Antibody Fv design against an NAD(P)-dependent oxidoreductase from Pseudomonadota

Target sequence: MVNQLCIAGIVQGLAEGMALAKAADLNIPAVMETIAEAAAGSWQMSNRWKTMAAGEYEFGFAVDWMRKDLGIALREVSRLGGTAPLAALVDQFYADVQHEGGGQWDTSSLLTRLQR

Starting design, with VH and VL each numbered sequentially: VH: QVQLTESGPGLVAPSQSLSITCTVSGFSLTQYPVHWVRQPPGKGLEWLVVISIFGSTAYNSALKSRLSISKDNSKSQVFLKMNSLQTDDTAMYYCARLDGDYYWGQGTTLTVSS VL: DIELTQSPATLSVTPGDSVSLSCRASQSVKKSLHWYQQKSHESPRLLIKYASKLASGIPSRFSGSGSGTDFTLSINSVETEDFGMYFCQQSHGMKYTFGGGTKLEIK

The two are predicted to dock like this:
Amino acid sequence: MVNQLCIAGIVQGLAEGMALAKAADLNIPAVMETIAEAAAGSWQMSNRWKTMAAGEYEFGFAVDWMRKDLGIALREVSRLGGTAPLAALVDQFYADVQHEGGGQWDTSSLLTRLQR
Amino acid sequence: QVQLTESGPGLVAPSQSLSITCTVSGFSLTQYPVHWVRQPPGKGLEWLVVISIFGSTAYNSALKSRLSISKDNSKSQVFLKMNSLQTDDTAMYYCARLDGDYYWGQGTTLTVSS
Amino acid sequence: DIELTQSPATLSVTPGDSVSLSCRASQSVKKSLHWYQQKSHESPRLLIKYASKLASGIPSRFSGSGSGTDFTLSINSVETEDFGMYFCQQSHGMKYTFGGGTKLEIK
């Protein structure tokens, strides 16, 4: 549960950073390889930036699985009297990905929402 | 070269348990889920179970009480167990990768007979 | 679990005919419907994924259409190597299911 709450924020932040880098026509490999070894780095960044740049999502951990896990985590947070507003928002972003037919896509497919 | 290879006991007596191993190569169990599917002789395909890259599982509802799945990422192996075997569990058992390009093993035959 | 109903159960045709095979889902699977061919004593072979995307190495005489609950596999000008079993499979959600199959046989 805790891991999925963290991943939701990490992957959404990664998707927004990738969308910026693409829109600004940056050298994506140079940027991502540098950042991956710095404070903004994560396992998700290191293992997903290449496939995200290529638009490839038919692998990994499905959005359907992630939404199941986020649902469990959000119900437990609420039961304990707490809040997880970022995770709740990202869960809705994953609902948008499912609506597009991406239920079996890797969790990094949040980037597809940010591209036209 | 992506490859999946099933290894099982071949013949098992009724009421006993099945244990089948799927060994994968050419891809990582940290990148792709693995599915088990069976096919009774002369019949259609029956999906059994999946294990996700992080170890979460989903089971065919009709068989859930008798099935378990696990894996060892470092050995590239996925393990299927089925309890309380009956003669109608006689089938070809496949492991498969059903993401990106799809890959099936050749299957291993299980016969449940006394 | 989502049920997939294939029809007809058997389809007898002459090489050169064009045919359509049907798959109906008990609830919407959106575009997450895939088609396989299986010949005797072989593992299934993917033909179409996501309703209409031709799998790698599959001849263009195969095509798929549909969305939601109703799906069709079409074979334009059946060839002798096309005879065998055809299955649909859904991947909507975490639990997959297969249809009962359609046998394509020579008339």

All structures and binding effects described here are computed, not measured.

Variant 1. The predicted effect of VL M94L on binding, judged against the starting design, is an improvement. In CDR-L3, methionine lies against target W65 and K68; leucine lies against W65 and D64, and VH S52 also reaches W65. A compact, less flexible hydrophobe may suit this helical surface. The swap is kept.

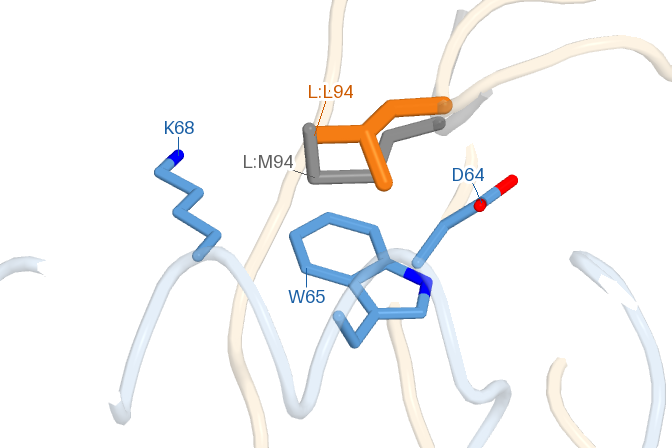
VL M94L beside target D64, W65 and K68, with the old side chain gray, the new one orange and target residues blue. The close-ups each come from a single predicted structure, whose polar contacts are dashed; a bond that most other predictions lack is treated as absent in the text.

Variant 2. The VH S52F and I53N changes are predicted to hurt binding greatly. These CDR-H2 residues originally cover target G60, F61 and W65, but the variant cannot be placed reliably. Crowding from phenylalanine or loss of the hydrophobic isoleucine could be responsible. Neither is kept.

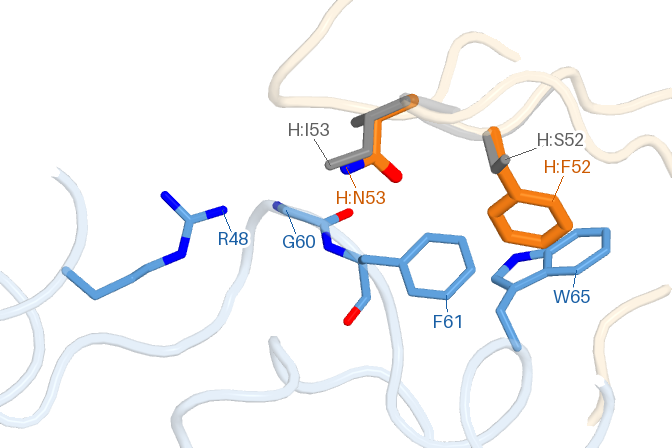
VH I53N and S52F laid onto the earlier design's pose, near target R48, G60, F61 and W65.

Variant 3. Status of VH D99Q with VL Y50M: predicted affinity improved over the best design so far. In CDR-H3, aspartate only grazes the target, whereas glutamine rests against target E58 and F59 and hydrogen-bonds to the F59 and Q104 backbones. Longer reach and removal of a negative charge near E58 may both help. VL 50 makes only faint contact before and after. Both swaps carry forward.

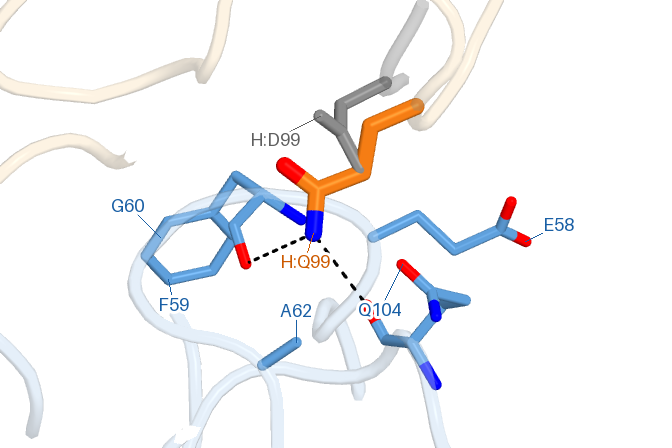
VH D99Q among target E58, F59, G60, A62 and Q104.

Variant 4. The modelled effect of VH F54S with G100D is a large reduction in binding. Serine gives up the ring contact with target F61 and bonds to D69, while VH D100 meets target F59. The pose moves toward target K68 and D69, breaking the hold of VH Q31 and Y32 on target G60 and F59. The new polar contacts apparently cannot compensate, and both swaps are dropped.

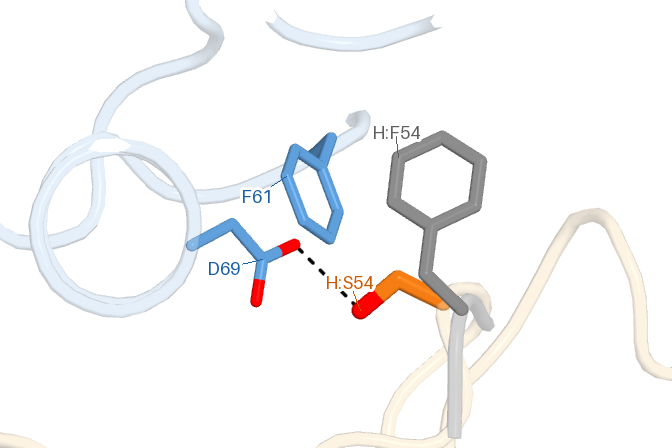
VH F54S near target F61 and D69, with the old binder laid onto the new pose.

Variant 5. Together, VH P33E, VH A58S and VL S32N are predicted to help binding greatly. In CDR-H1, proline merely brushes target G60, while glutamate hydrogen-bonds to W65, presumably through the indole NH. VH 58 stays against that tryptophan, VL N32 just reaches target G101, and VH Q99 lets go of target E58 and Q104. The new bond is a plausible contributor, though no swap is isolated. All three are kept.

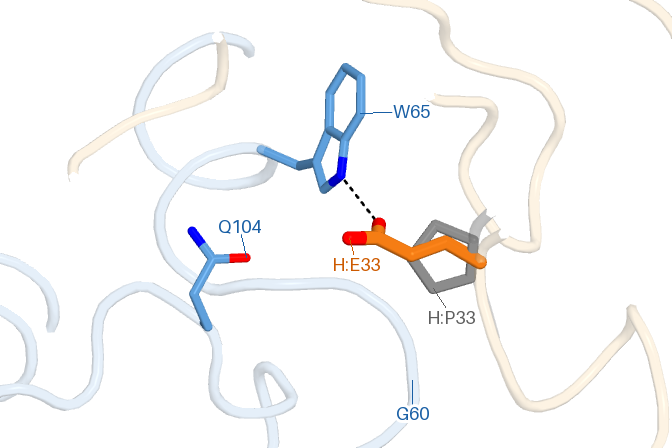
VH P33E with target G60, W65 and Q104.

Variant 6. Status of VH E33V with S52T: predicted affinity diminished versus the best design so far. Threonine preserves serine's contacts with target F61 and W65, but valine cannot hydrogen-bond to W65, and VH V50 loses touch with it too. A new bond from VH Q31 to target R48 seems insufficient to offset this. The pair is dropped.

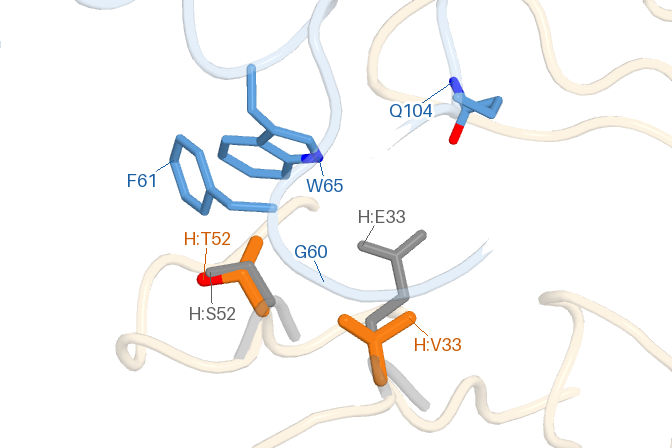
VH S52T and E33V near target G60, F61, W65 and Q104.

Variant 7. The computed effect of VH E33D, VH T57S and VL L94R on binding is a large reduction. Aspartate keeps the charge but loses the bond to target W65, probably for lack of reach. Arginine brings a positive charge close to target K68, and neighboring VL G93 loses its bond to target Q104. VH 57 gives up only faint contacts. None is kept.

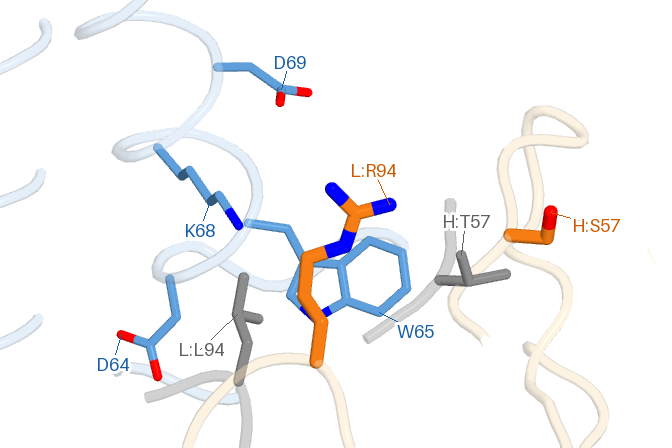
VL L94R and VH T57S near target D64, W65, K68 and D69.

Variant 8. The VH Y32D and G100R changes are expected to hurt binding severely. Tyrosine lies against target F59, which aspartate hardly reaches. Arginine retains the backbone bond to target E58 and adds contact with F59, but may be a poor substitute for the lost ring. Both are discarded.

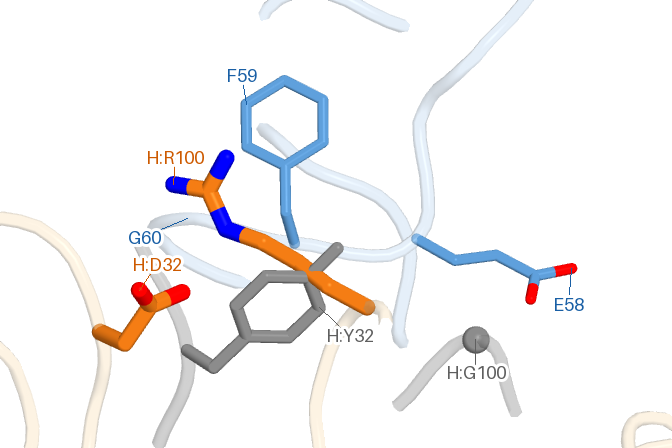
VH G100R and Y32D beside target E58, F59 and G60.

Variant 9. Status of VH Q99S with VL L94Q: predicted affinity greatly diminished. Serine loses glutamine's contact with target F59 and its backbone partner, which in the best design so far is target G60. VL Q94 keeps leucine's contacts and adds a bond to the target D64 backbone, although burying an amide may carry a cost. Neither carries forward.

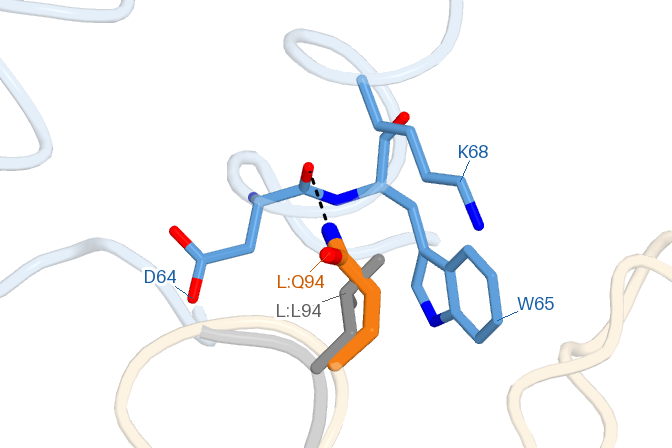
VL L94Q against target D64, W65 and K68.

Variant 10. The predicted effect of VH S58T with VL G93V is a large reduction in binding. Threonine stays on target W65 and adds a bond to K68. Valine, however, loses glycine's backbone bonds to target D64 and Q104, and VL S91 and L94 also shed contacts. CDR-L3 may need a backbone shape that glycine adopts most easily. Both are dropped.

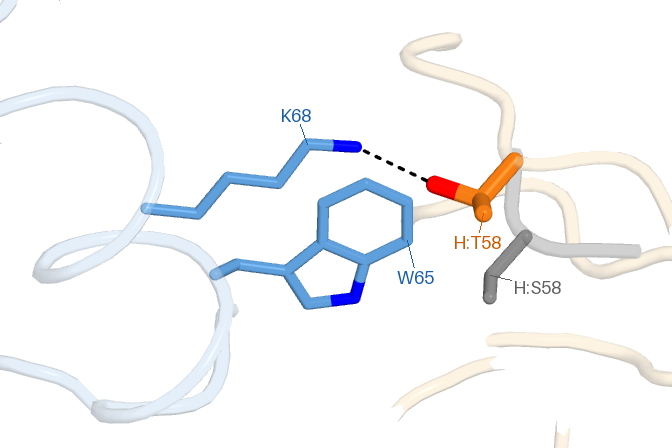
VH S58T beside target W65 and K68.

Variant 11. The VH I53F and VL M50T changes greatly hurt modelled binding. Phenylalanine covers target G60 and F61 as isoleucine does, but adjacent VH F54 leaves target W43. Threonine loses methionine's contact with target G101, while VL K30 gains one with target H99. These modest shifts do not clearly explain so large a drop. Neither swap is kept.

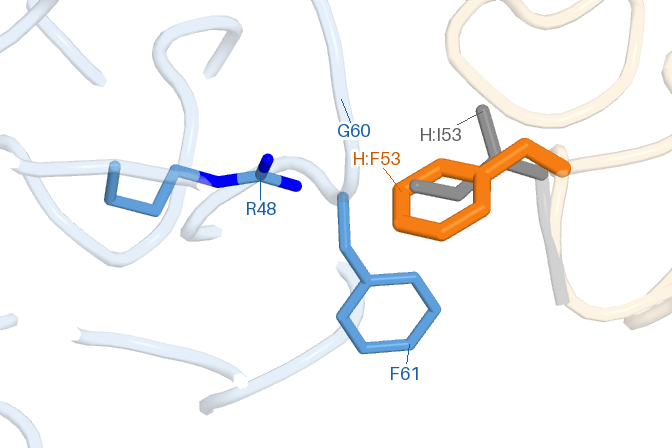
VH I53F near target R48, G60 and F61.

Variant 12. Status of VH F54L, VL N32Y and VL L94Q: predicted affinity greatly diminished. VL Y32 gains contact with target G101 and Q104 and bonds to the G103 backbone. VH L54 keeps target F61 but not W43. VL Q94 bonds to the target D64 backbone as VL G93 loses its own bond there, and contact with target K68 disappears. The losses evidently outweigh the gains, and all three are dropped.

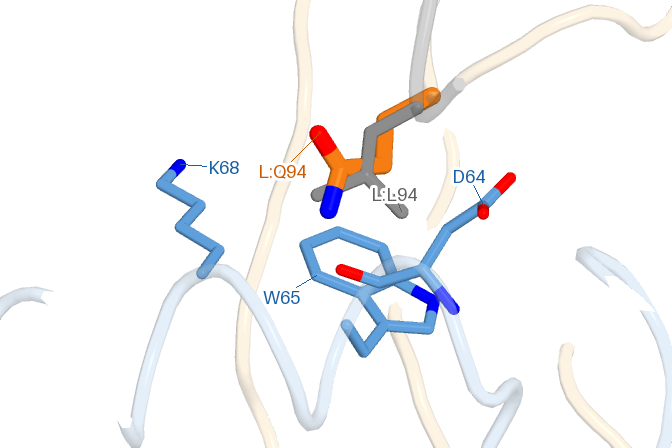
VL L94Q with target D64, W65 and K68.

Variant 13. The computed effect of VH Q31E, VH I53G and VL L94M on binding is a large reduction. Glutamate adds a salt bridge to target R48, and methionine matches leucine's contacts, though it undoes the gain of variant 1. Glycine leaves target G60 and F61 without isoleucine's cover, and VH S52 and F54 lose contacts too, suggesting a loosened CDR-H2. None is kept.

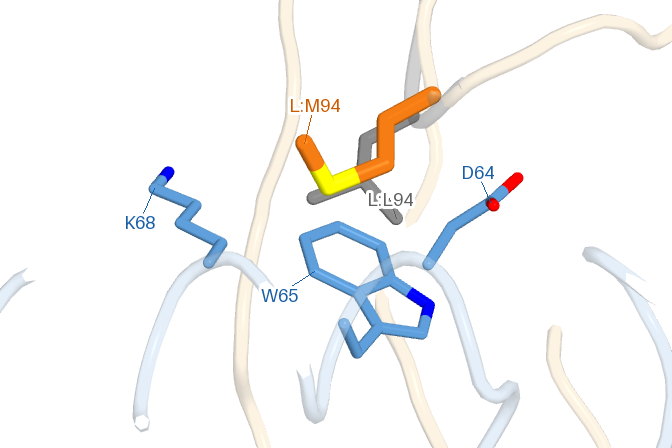
VL L94M beside target D64, W65 and K68.

Variant 14. The VH Y32M and VL L94F changes are predicted to hurt binding greatly. Methionine still meets target F59, and phenylalanine still meets target D64, W65 and K68. Elsewhere, VH F54 leaves target W43 and VH S58 leaves target W65. A poorer fit in shape is possible, but the contacts explain little. Both are discarded.

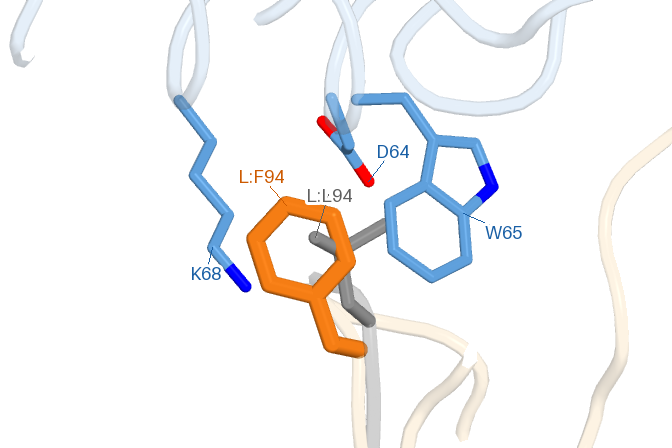
VL L94F against target D64, W65 and K68.

Variant 15. Status of VH V50Y, VH S56I and VL Y96E: predicted affinity greatly diminished. VH Y50 bonds to target W65 while VH E33 stops doing so, as though displaced. VH I56 adds contact with target F61. In CDR-L3, glutamate forfeits tyrosine's packing and hydrogen bond with target Q104. Either lost bond could matter, and none of the swaps is kept.

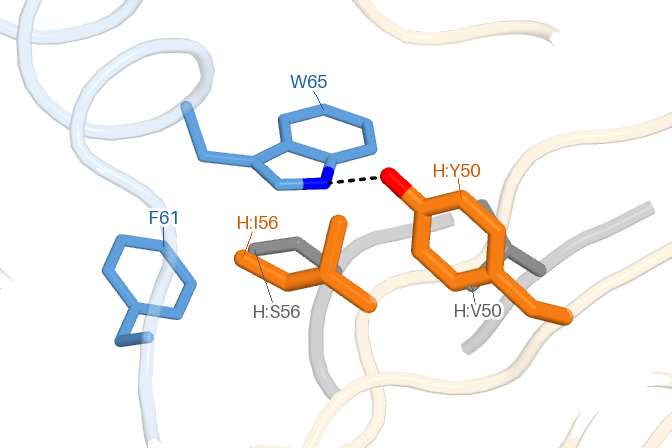
VH S56I and V50Y near target F61 and W65.

Variant 16. The modelled effect of VH I53Y, VH Q99L and VL H92N is a large reduction in binding. Leucine touches target E58, F59 and Q104, but cannot make glutamine's side-chain bond to the G60 backbone. Tyrosine keeps isoleucine's contacts, and VL 92 stays clear of the target. The lost bond or extra bulk at VH 53 may be responsible. All are dropped.

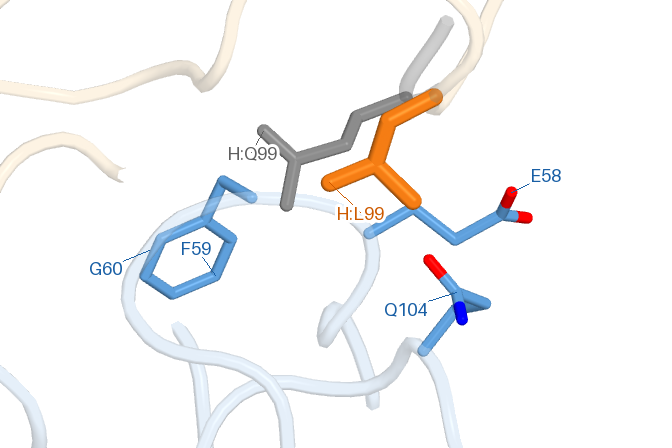
VH Q99L among target E58, F59, G60 and Q104.

Variant 17. The VH Y32F, VH S56W and VL L94I changes are expected to hurt binding. VH F32 and VL I94 keep their predecessors' contacts, while tryptophan spreads from target W65 onto Q4, F61 and D69. The contacts offer no clear cause for the decline. None carries forward.

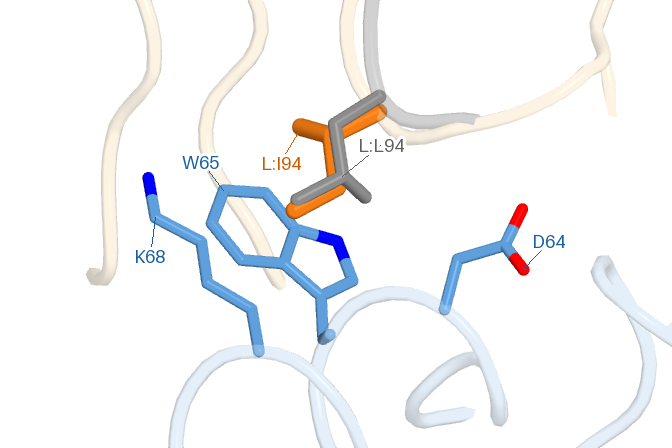
VL L94I beside target D64, W65 and K68.

Variant 18. Status of VL K30Y: predicted affinity roughly retained from the best design so far. In CDR-L1, lysine skims target Q98 and H99, whereas tyrosine rests on H99 and hydrogen-bonds to it. VH F54 meanwhile leaves target W43, so the changes may cancel, or both may be minor. The swap is not adopted.

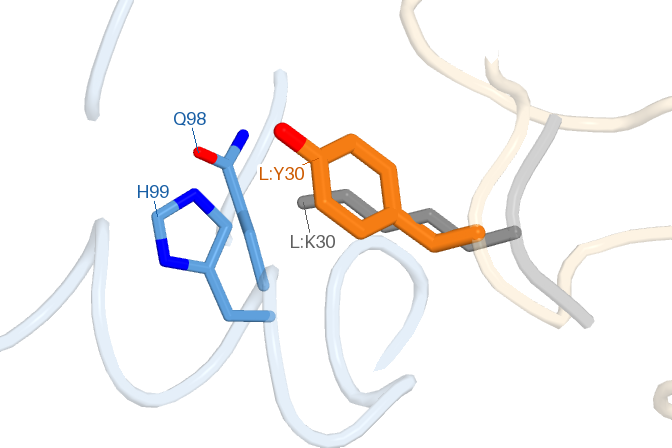
VL K30Y near target Q98 and H99.

The best design overall is variant 5, predicted to bind far better than the start and with a confidently modelled interface. It carries VH P33E, A58S and D99Q, and VL S32N, Y50M and M94L.

Final sequence: VH: QVQLTESGPGLVAPSQSLSITCTVSGFSLTQYEVHWVRQPPGKGLEWLVVISIFGSTSYNSALKSRLSISKDNSKSQVFLKMNSLQTDDTAMYYCARLQGDYYWGQGTTLTVSS VL: DIELTQSPATLSVTPGDSVSLSCRASQSVKKNLHWYQQKSHESPRLLIKMASKLASGIPSRFSGSGSGTDFTLSINSVETEDFGMYFCQQSHGLKYTFGGGTKLEIK

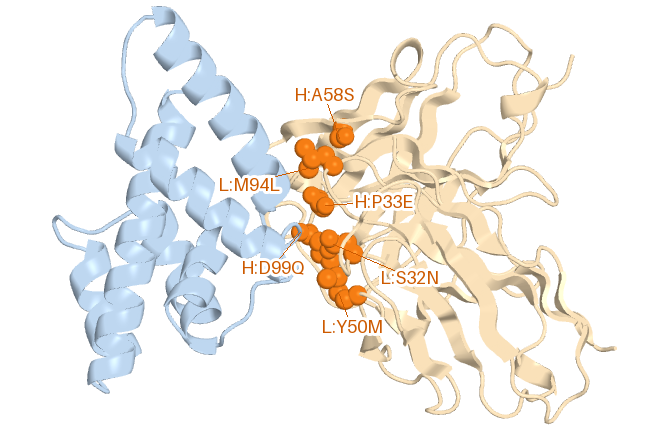
The final complex, with the target pale blue, the binder pale orange and side chains that differ from the start as orange spheres.

The predictions favor a binder that surrounds target W65, with glutamate at VH 33 to accept a hydrogen bond, small residues at VH 50, 52, 56 and 58, and leucine at VL 94. Along the target loop from E58 to F61, they favor aromatic VH Y32 and F54, aliphatic VH I53, and glutamine at VH 99 to reach the backbone. VH Q31 and G100 supply backbone bonds there, and framework VL K49 pairs with target E58. On the target D64 and Q104 side, they favor keeping the hydrogen bonds of VL S91, G93 and Y96.

They disfavor shortening VH 33 or 99, replacing VL G93, placing positive charge near target K68, and removing or enlarging the residues that cover target F61. Added contacts with target R48, D69 or H99 come with no predicted gain. Only VL M94L and K30Y are tested alone, so the other preferences are inferences from combined swaps.